The surface this nanobody covers runs along a helix of its target, from a hydrophobic patch to a cluster of acidic side chains, and continues over the neighbouring loop and strand. The target is a polymerase beta nucleotidyltransferase domain-containing protein from Clostridiaceae.

Here is the target: MKDKIKNILNVHGIDVCFLFGSYGTSRFNEDSDIDIAILGDIDFLDTLPLLEKLEDELKREVDLIKADEVYPIIQLAIAHRCDIVFCKDNKKLQSFLLKSKKWYEEEYRFWKKCYAAEY

And here is our starting nanobody: QVQLVETGGGLVQPGGSLRLSCTASGFTFSYYKMHWVRQAPGKGLEWLSSISFRGLFTSYADSVKGRFTISRDNAKNTLYLQMNSLQPDDTAVYFCARGGSLGGRFGMDYWGQGTQVTVSS

Every structure and verdict here comes from computation, with nothing measured. Numbering is sequential along each chain, not by an antibody scheme. We compare each mutant with the parent sequence, meaning the best design so far, and edits carry forward only where I say so.

## F57→N

We begin in the binder's CDR2, where F57 lies against target E55, K59, R60 and E61. With asparagine there, the predicted loss is large. No reliable bound arrangement emerges. Those charged target residues have hydrocarbon stems, which probably suit a broad ring better than a small amide.

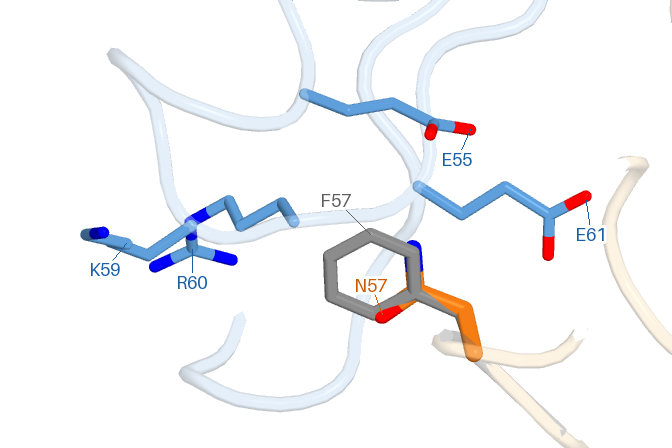
F57→N overlaid on the parent's pose, with the old side chain gray, the new one orange, and target E55, K59, R60 and E61 blue. These views use one predicted model apiece and draw its polar contacts as dashes; the description keeps to bonds found in a majority of the models.

## F53→R/L102→G

Binder F53, in CDR2, touches target L51, E52 and E55, while L102, in CDR3, meets target F44, T47, I65 and K66. This mutant ranks worse. Its placement is uncertain, and although lost hydrophobic packing is a plausible cause, we cannot tell which edit is responsible.

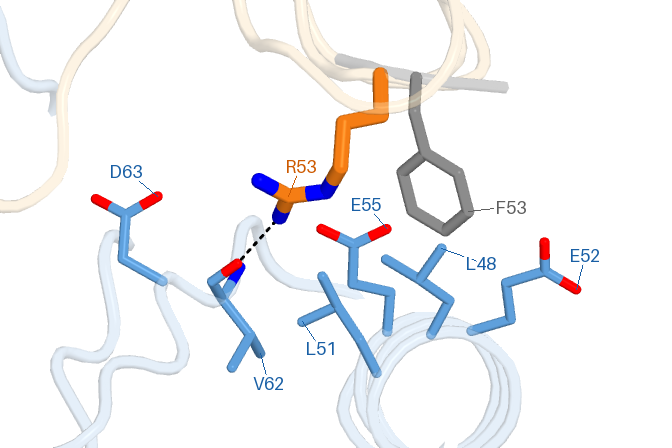
F53→R beside target L48, L51, E52 and E55.

## F53→R/F57→N

Now both CDR2 phenylalanines change, one facing the target's helix and the other reaching its loop. The modelled interface deteriorates. The drop is milder than with F57→N alone, but neither mutant docks convincingly, so I wouldn't infer that arginine helps.

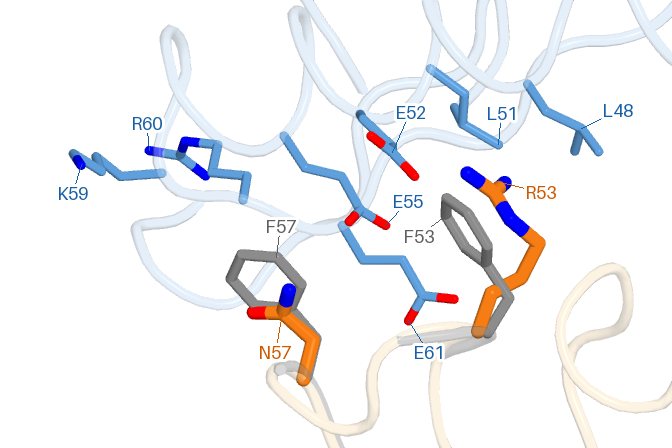
F53→R/F57→N overlaid on the parent's pose, near target L51, E52, E55, K59, R60 and E61.

## S101→P

In CDR3, proline replaces a serine that rests against target F44. The ranking is essentially unchanged. Proline keeps that contact, so the hydroxyl seems dispensable, while binder L102 trades target F44 for E69.

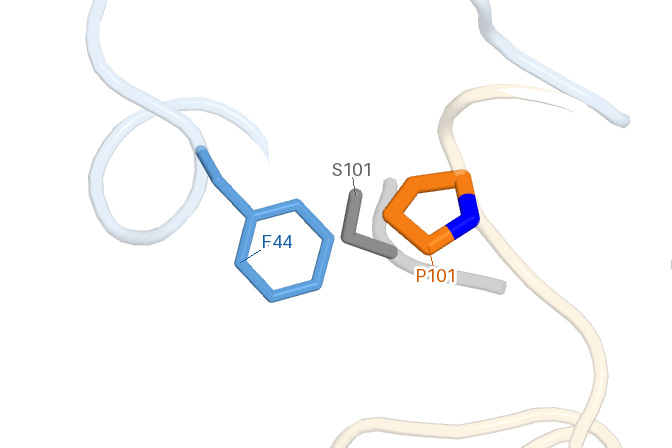
S101→P next to target F44.

## R54→Y/F57→G

Binder R54, in CDR2, forms salt bridges with target E55 and D56 and hydrogen-bonds to the backbone of E52. It becomes tyrosine, while F57 gives up its ring beside the target's loop. The predicted effect is strongly negative. We get no trustworthy pose, and the missing charge, the missing ring or both could be why.

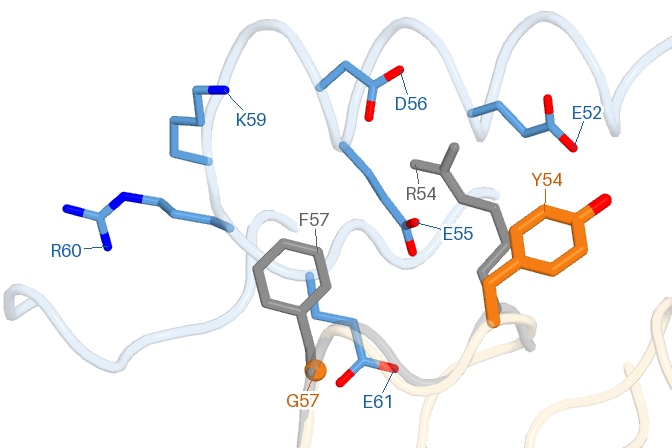
R54→Y/F57→G overlaid on the parent's pose, with target E52, E55, D56, K59, R60 and E61.

## L102→P

What about proline for the leucine touching target F44, T47, I65 and K66? Predicted binding holds about level. P102 contacts target F44 and L48, binder Y31 and S101 lose F44, and binder R105 reaches target D63. Apparently one set of contacts substitutes for another.

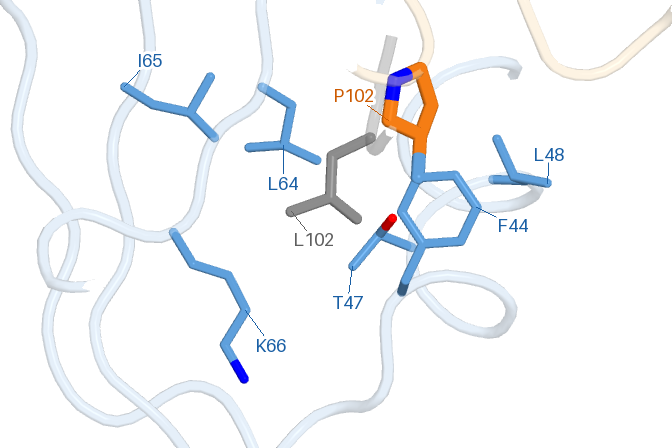
L102→P among target F44, T47, L48, I65 and K66.

## G100→A

This edit adds a methyl group to a CDR3 glycine that has no consistent contact with the target. We see a predicted gain, and the mutant becomes the parent sequence. Alanine makes no regular contact either, but binder R105 now touches target D63. Alanine permits fewer backbone conformations than glycine, so it may steady the loop.

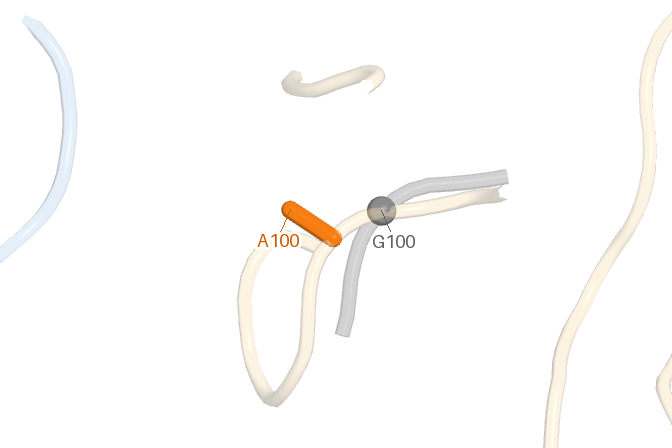
G100→A, with no target residue near enough to draw.

## Y31→V/F57→N

In CDR1, Y31 covers target F44, L45 and L48. Here it becomes valine, alongside asparagine for the F57 ring at the target's loop. The pair ranks far worse. The complex cannot be placed with confidence, and this mutant alone cannot divide the blame between the two lost rings.

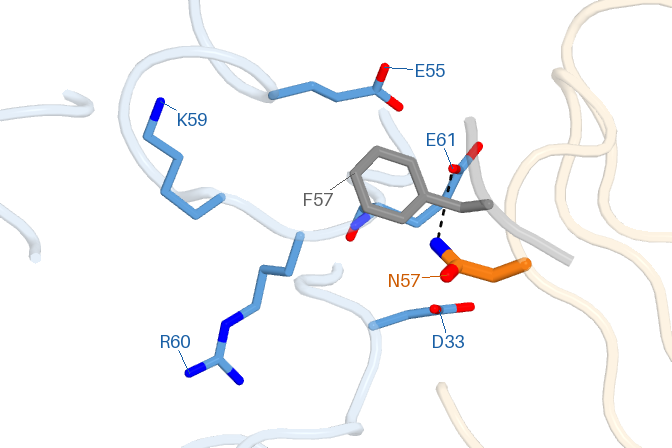
F57→N near target D33, E55, K59, R60 and E61.

## F57→I

Suppose the binder residue against target E55, K59, R60 and E61 is isoleucine. That is predicted to diminish binding sharply. No dependable pose results. Taken with asparagine, this suggests that the site needs a flat ring, and that hydrophobicity alone is insufficient.

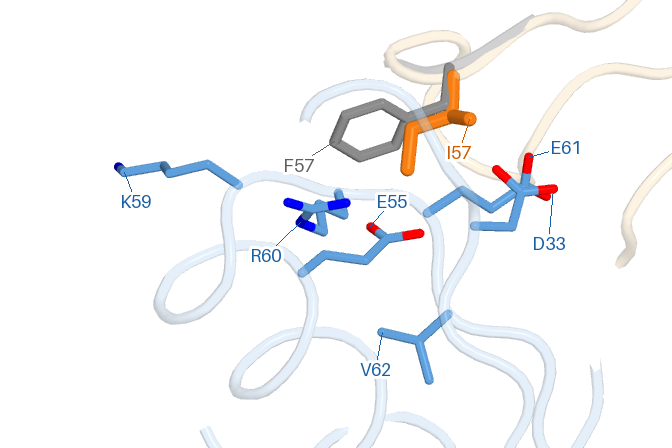
F57→I overlaid on the parent's pose, beside target E55, K59, R60 and E61.

## Y31→V

Next, valine by itself replaces the tyrosine over target F44, L45 and L48. The modelled interface deteriorates badly. Docking is uncertain even with binder F57 intact, perhaps because short, branched valine cannot span those three hydrophobic residues.

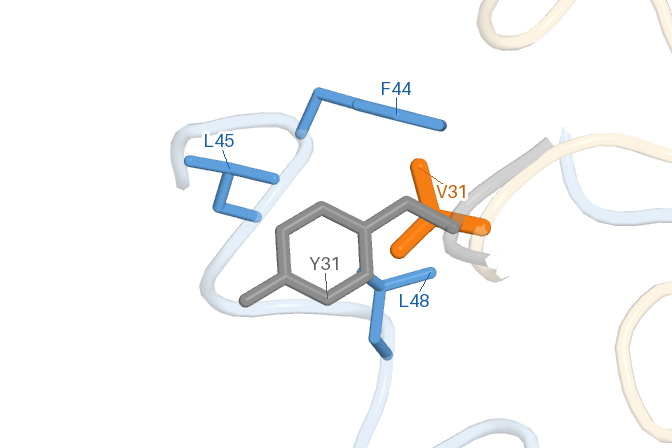
Y31→V facing target F44, L45 and L48.

## Y31→M

Methionine, longer and more flexible than valine, now takes that tyrosine's place at the same patch. The result is a large predicted loss. There are no reliable new contacts to inspect, but the two substitutions together point to a need for tyrosine's broad aromatic face.

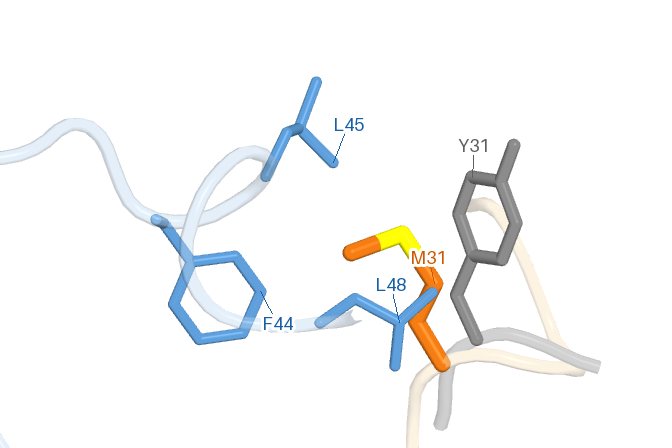
Y31→M facing target F44, L45 and L48.

## F53→Q

In the current parent sequence, F53 sits against target L48, L51 and E52. With glutamine, the mutant ranks far worse. Q53 only grazes target L51 and E55, and binder S52 loses target E61. A flexible polar chain probably fills this space less well than a ring.

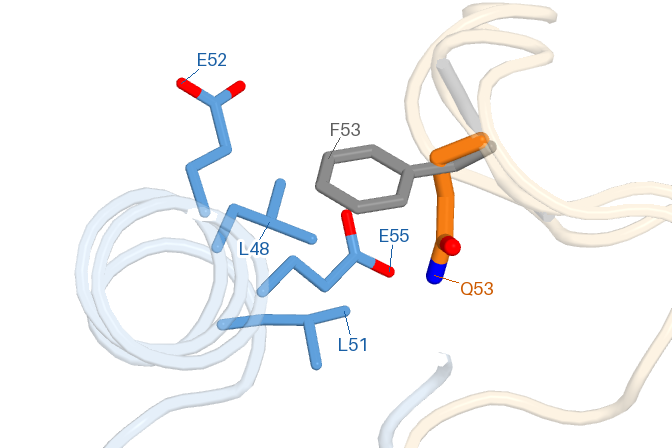
F53→Q beside target L48, L51, E52 and E55.

## L102→D

Binder L102 now touches target F44, T47, L64 and K66, and shares a backbone hydrogen bond with K66. Aspartate has a strongly negative predicted effect. The bound geometry becomes unclear. Since proline was tolerated in the earlier parent, the likely problem is putting a charge on a largely nonpolar surface.

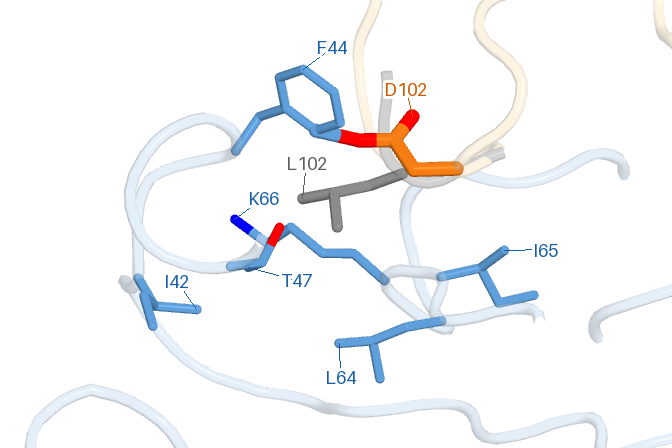
L102→D among target F44, T47, L64, I65 and K66.

## Y32→R/F53→L

Binder Y32, in CDR1, leans on target F44, and binder F53 on target L48, L51 and E52. Changing them to arginine and leucine brings a heavy predicted loss. No convincing complex forms in the model. Either aromatic ring could matter, since neither edit is tested alone.

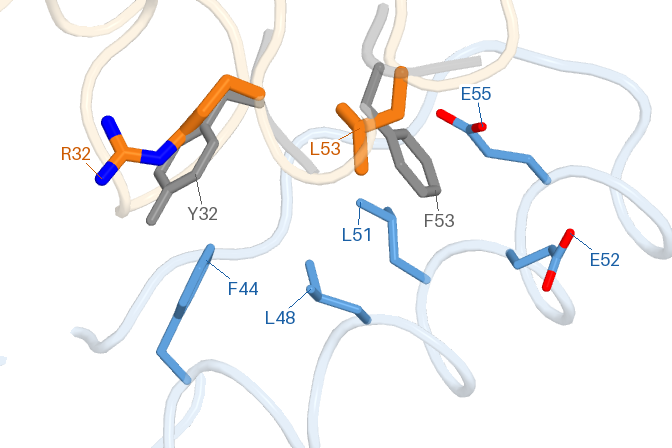
Y32→R/F53→L with target F44, L48, L51, E52 and E55.

## F53→H/S101→P

Histidine replaces the phenylalanine on target L48, L51 and E52, and proline replaces the serine on target F44. The modelled interface improves, and both edits enter the parent sequence. H53 lies against target L51 and hydrogen-bonds to E52, P101 keeps target F44, and binder S52 loses target E61. Histidine plausibly combines ring packing with a polar partner for the glutamate. Proline alone was neutral, but that was before G100→A, so the credit stays with the pair.

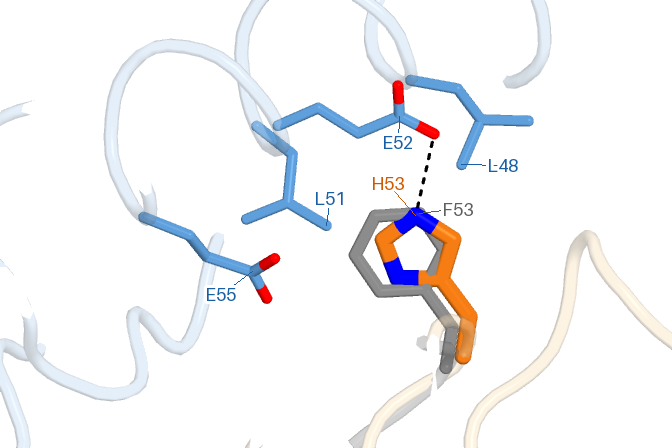
F53→H beside target L48, L51, E52 and E55.

## R54→N

Here asparagine replaces the arginine that pairs with target E55 and D56 and bonds to the backbone of E52. This is predicted to diminish binding greatly. The model settles on no clear pose. A short, neutral side chain cannot form those salt bridges, so charge and reach probably both count.

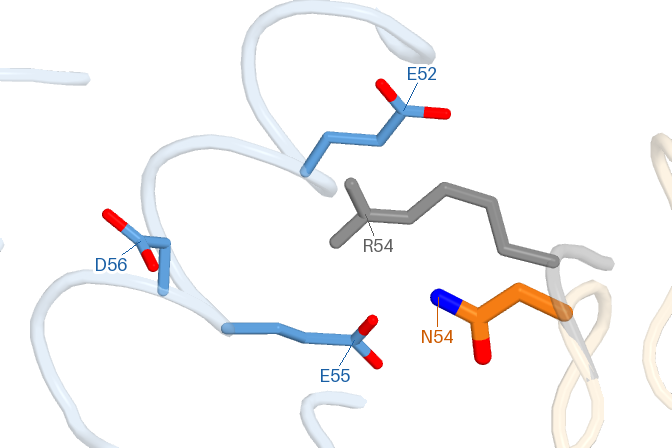
R54→N near target E52, E55 and D56.

## H53→S

Serine, which can also hydrogen-bond, stands in for the histidine contacting target L51 and E52. The mutant ranks far worse. S53 has no lasting contact, the nanobody shifts, and its R54 loses the hydrogen bond to the target's E52 backbone. As with glutamine, polarity without a ring seems inadequate.

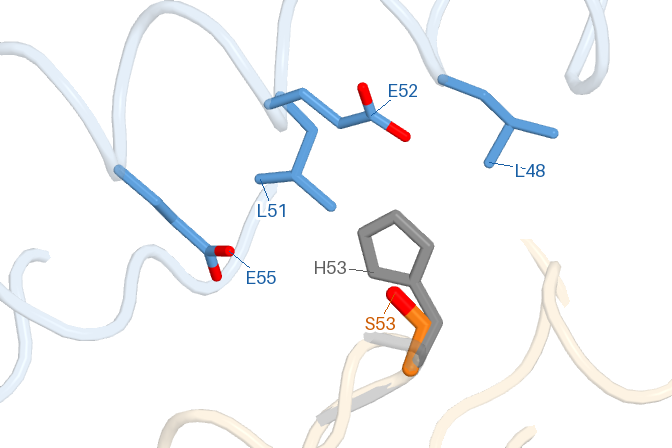
H53→S beside target L48, L51, E52 and E55.

## G107→A

G107 is another CDR3 glycine without regular target contact. Alanine here is predicted to boost binding, and we keep it. A107 makes no steady contact itself, but binder R105 gains a salt bridge with target D33, while binder F106 leaves target I74. The benefit looks indirect, possibly through a change in the loop's shape.

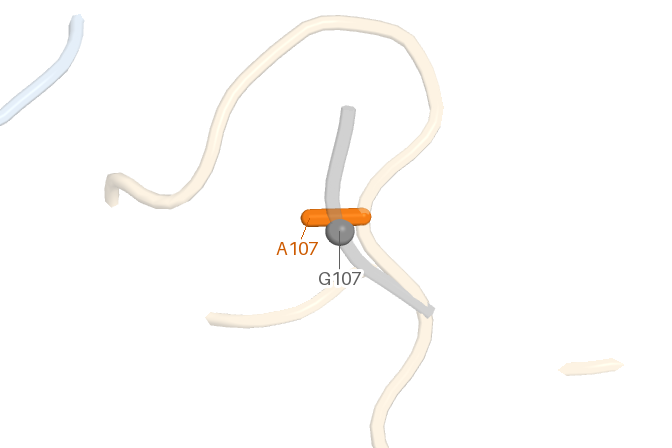
G107→A, with no target residue near enough to draw.

## What the predictions favor

The best design overall carries F53→H/G100→A/S101→P/G107→A. It ranks far better than the start, and its interface is predicted with confidence.

Here is its sequence: QVQLVETGGGLVQPGGSLRLSCTASGFTFSYYKMHWVRQAPGKGLEWLSSISHRGLFTSYADSVKGRFTISRDNAKNTLYLQMNSLQPDDTAVYFCARGAPLGGRFAMDYWGQGTQVTVSS

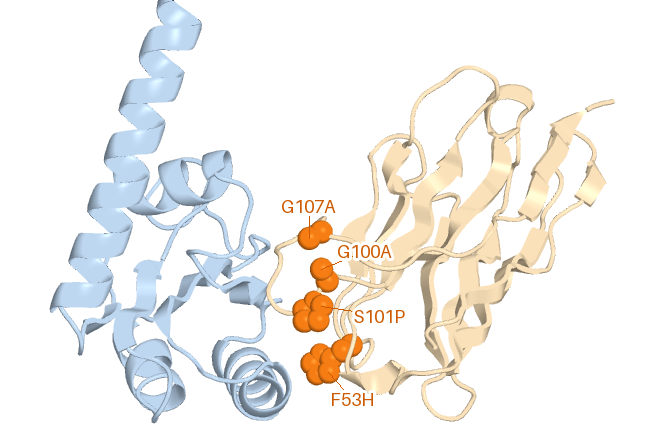
The whole final complex, with the target pale blue, the binder pale orange and the side chains that differ from the start as orange spheres.

So what does this target want? Around its F44, the predictions favor a largely nonpolar covering from binder Y31, Y32, P101 and L102. Along the helix and adjoining loop, they favor three CDR2 side chains: a ring at 53, where histidine can also hydrogen-bond to target E52; arginine at 54 for target E55 and D56; and phenylalanine at 57 across the stems of the charged residues.

Further positive charges complete the modelled interface, though neither was edited: binder K33 pairs with target E61, and binder R105 with target D33 and D35. Within CDR3, alanine is preferred to glycine at 100 and 107, probably for shaping the loop.

The predictions argue against giving up the binder's rings at 31, 53 or 57, putting a short neutral residue at 54, or placing an acid at 102.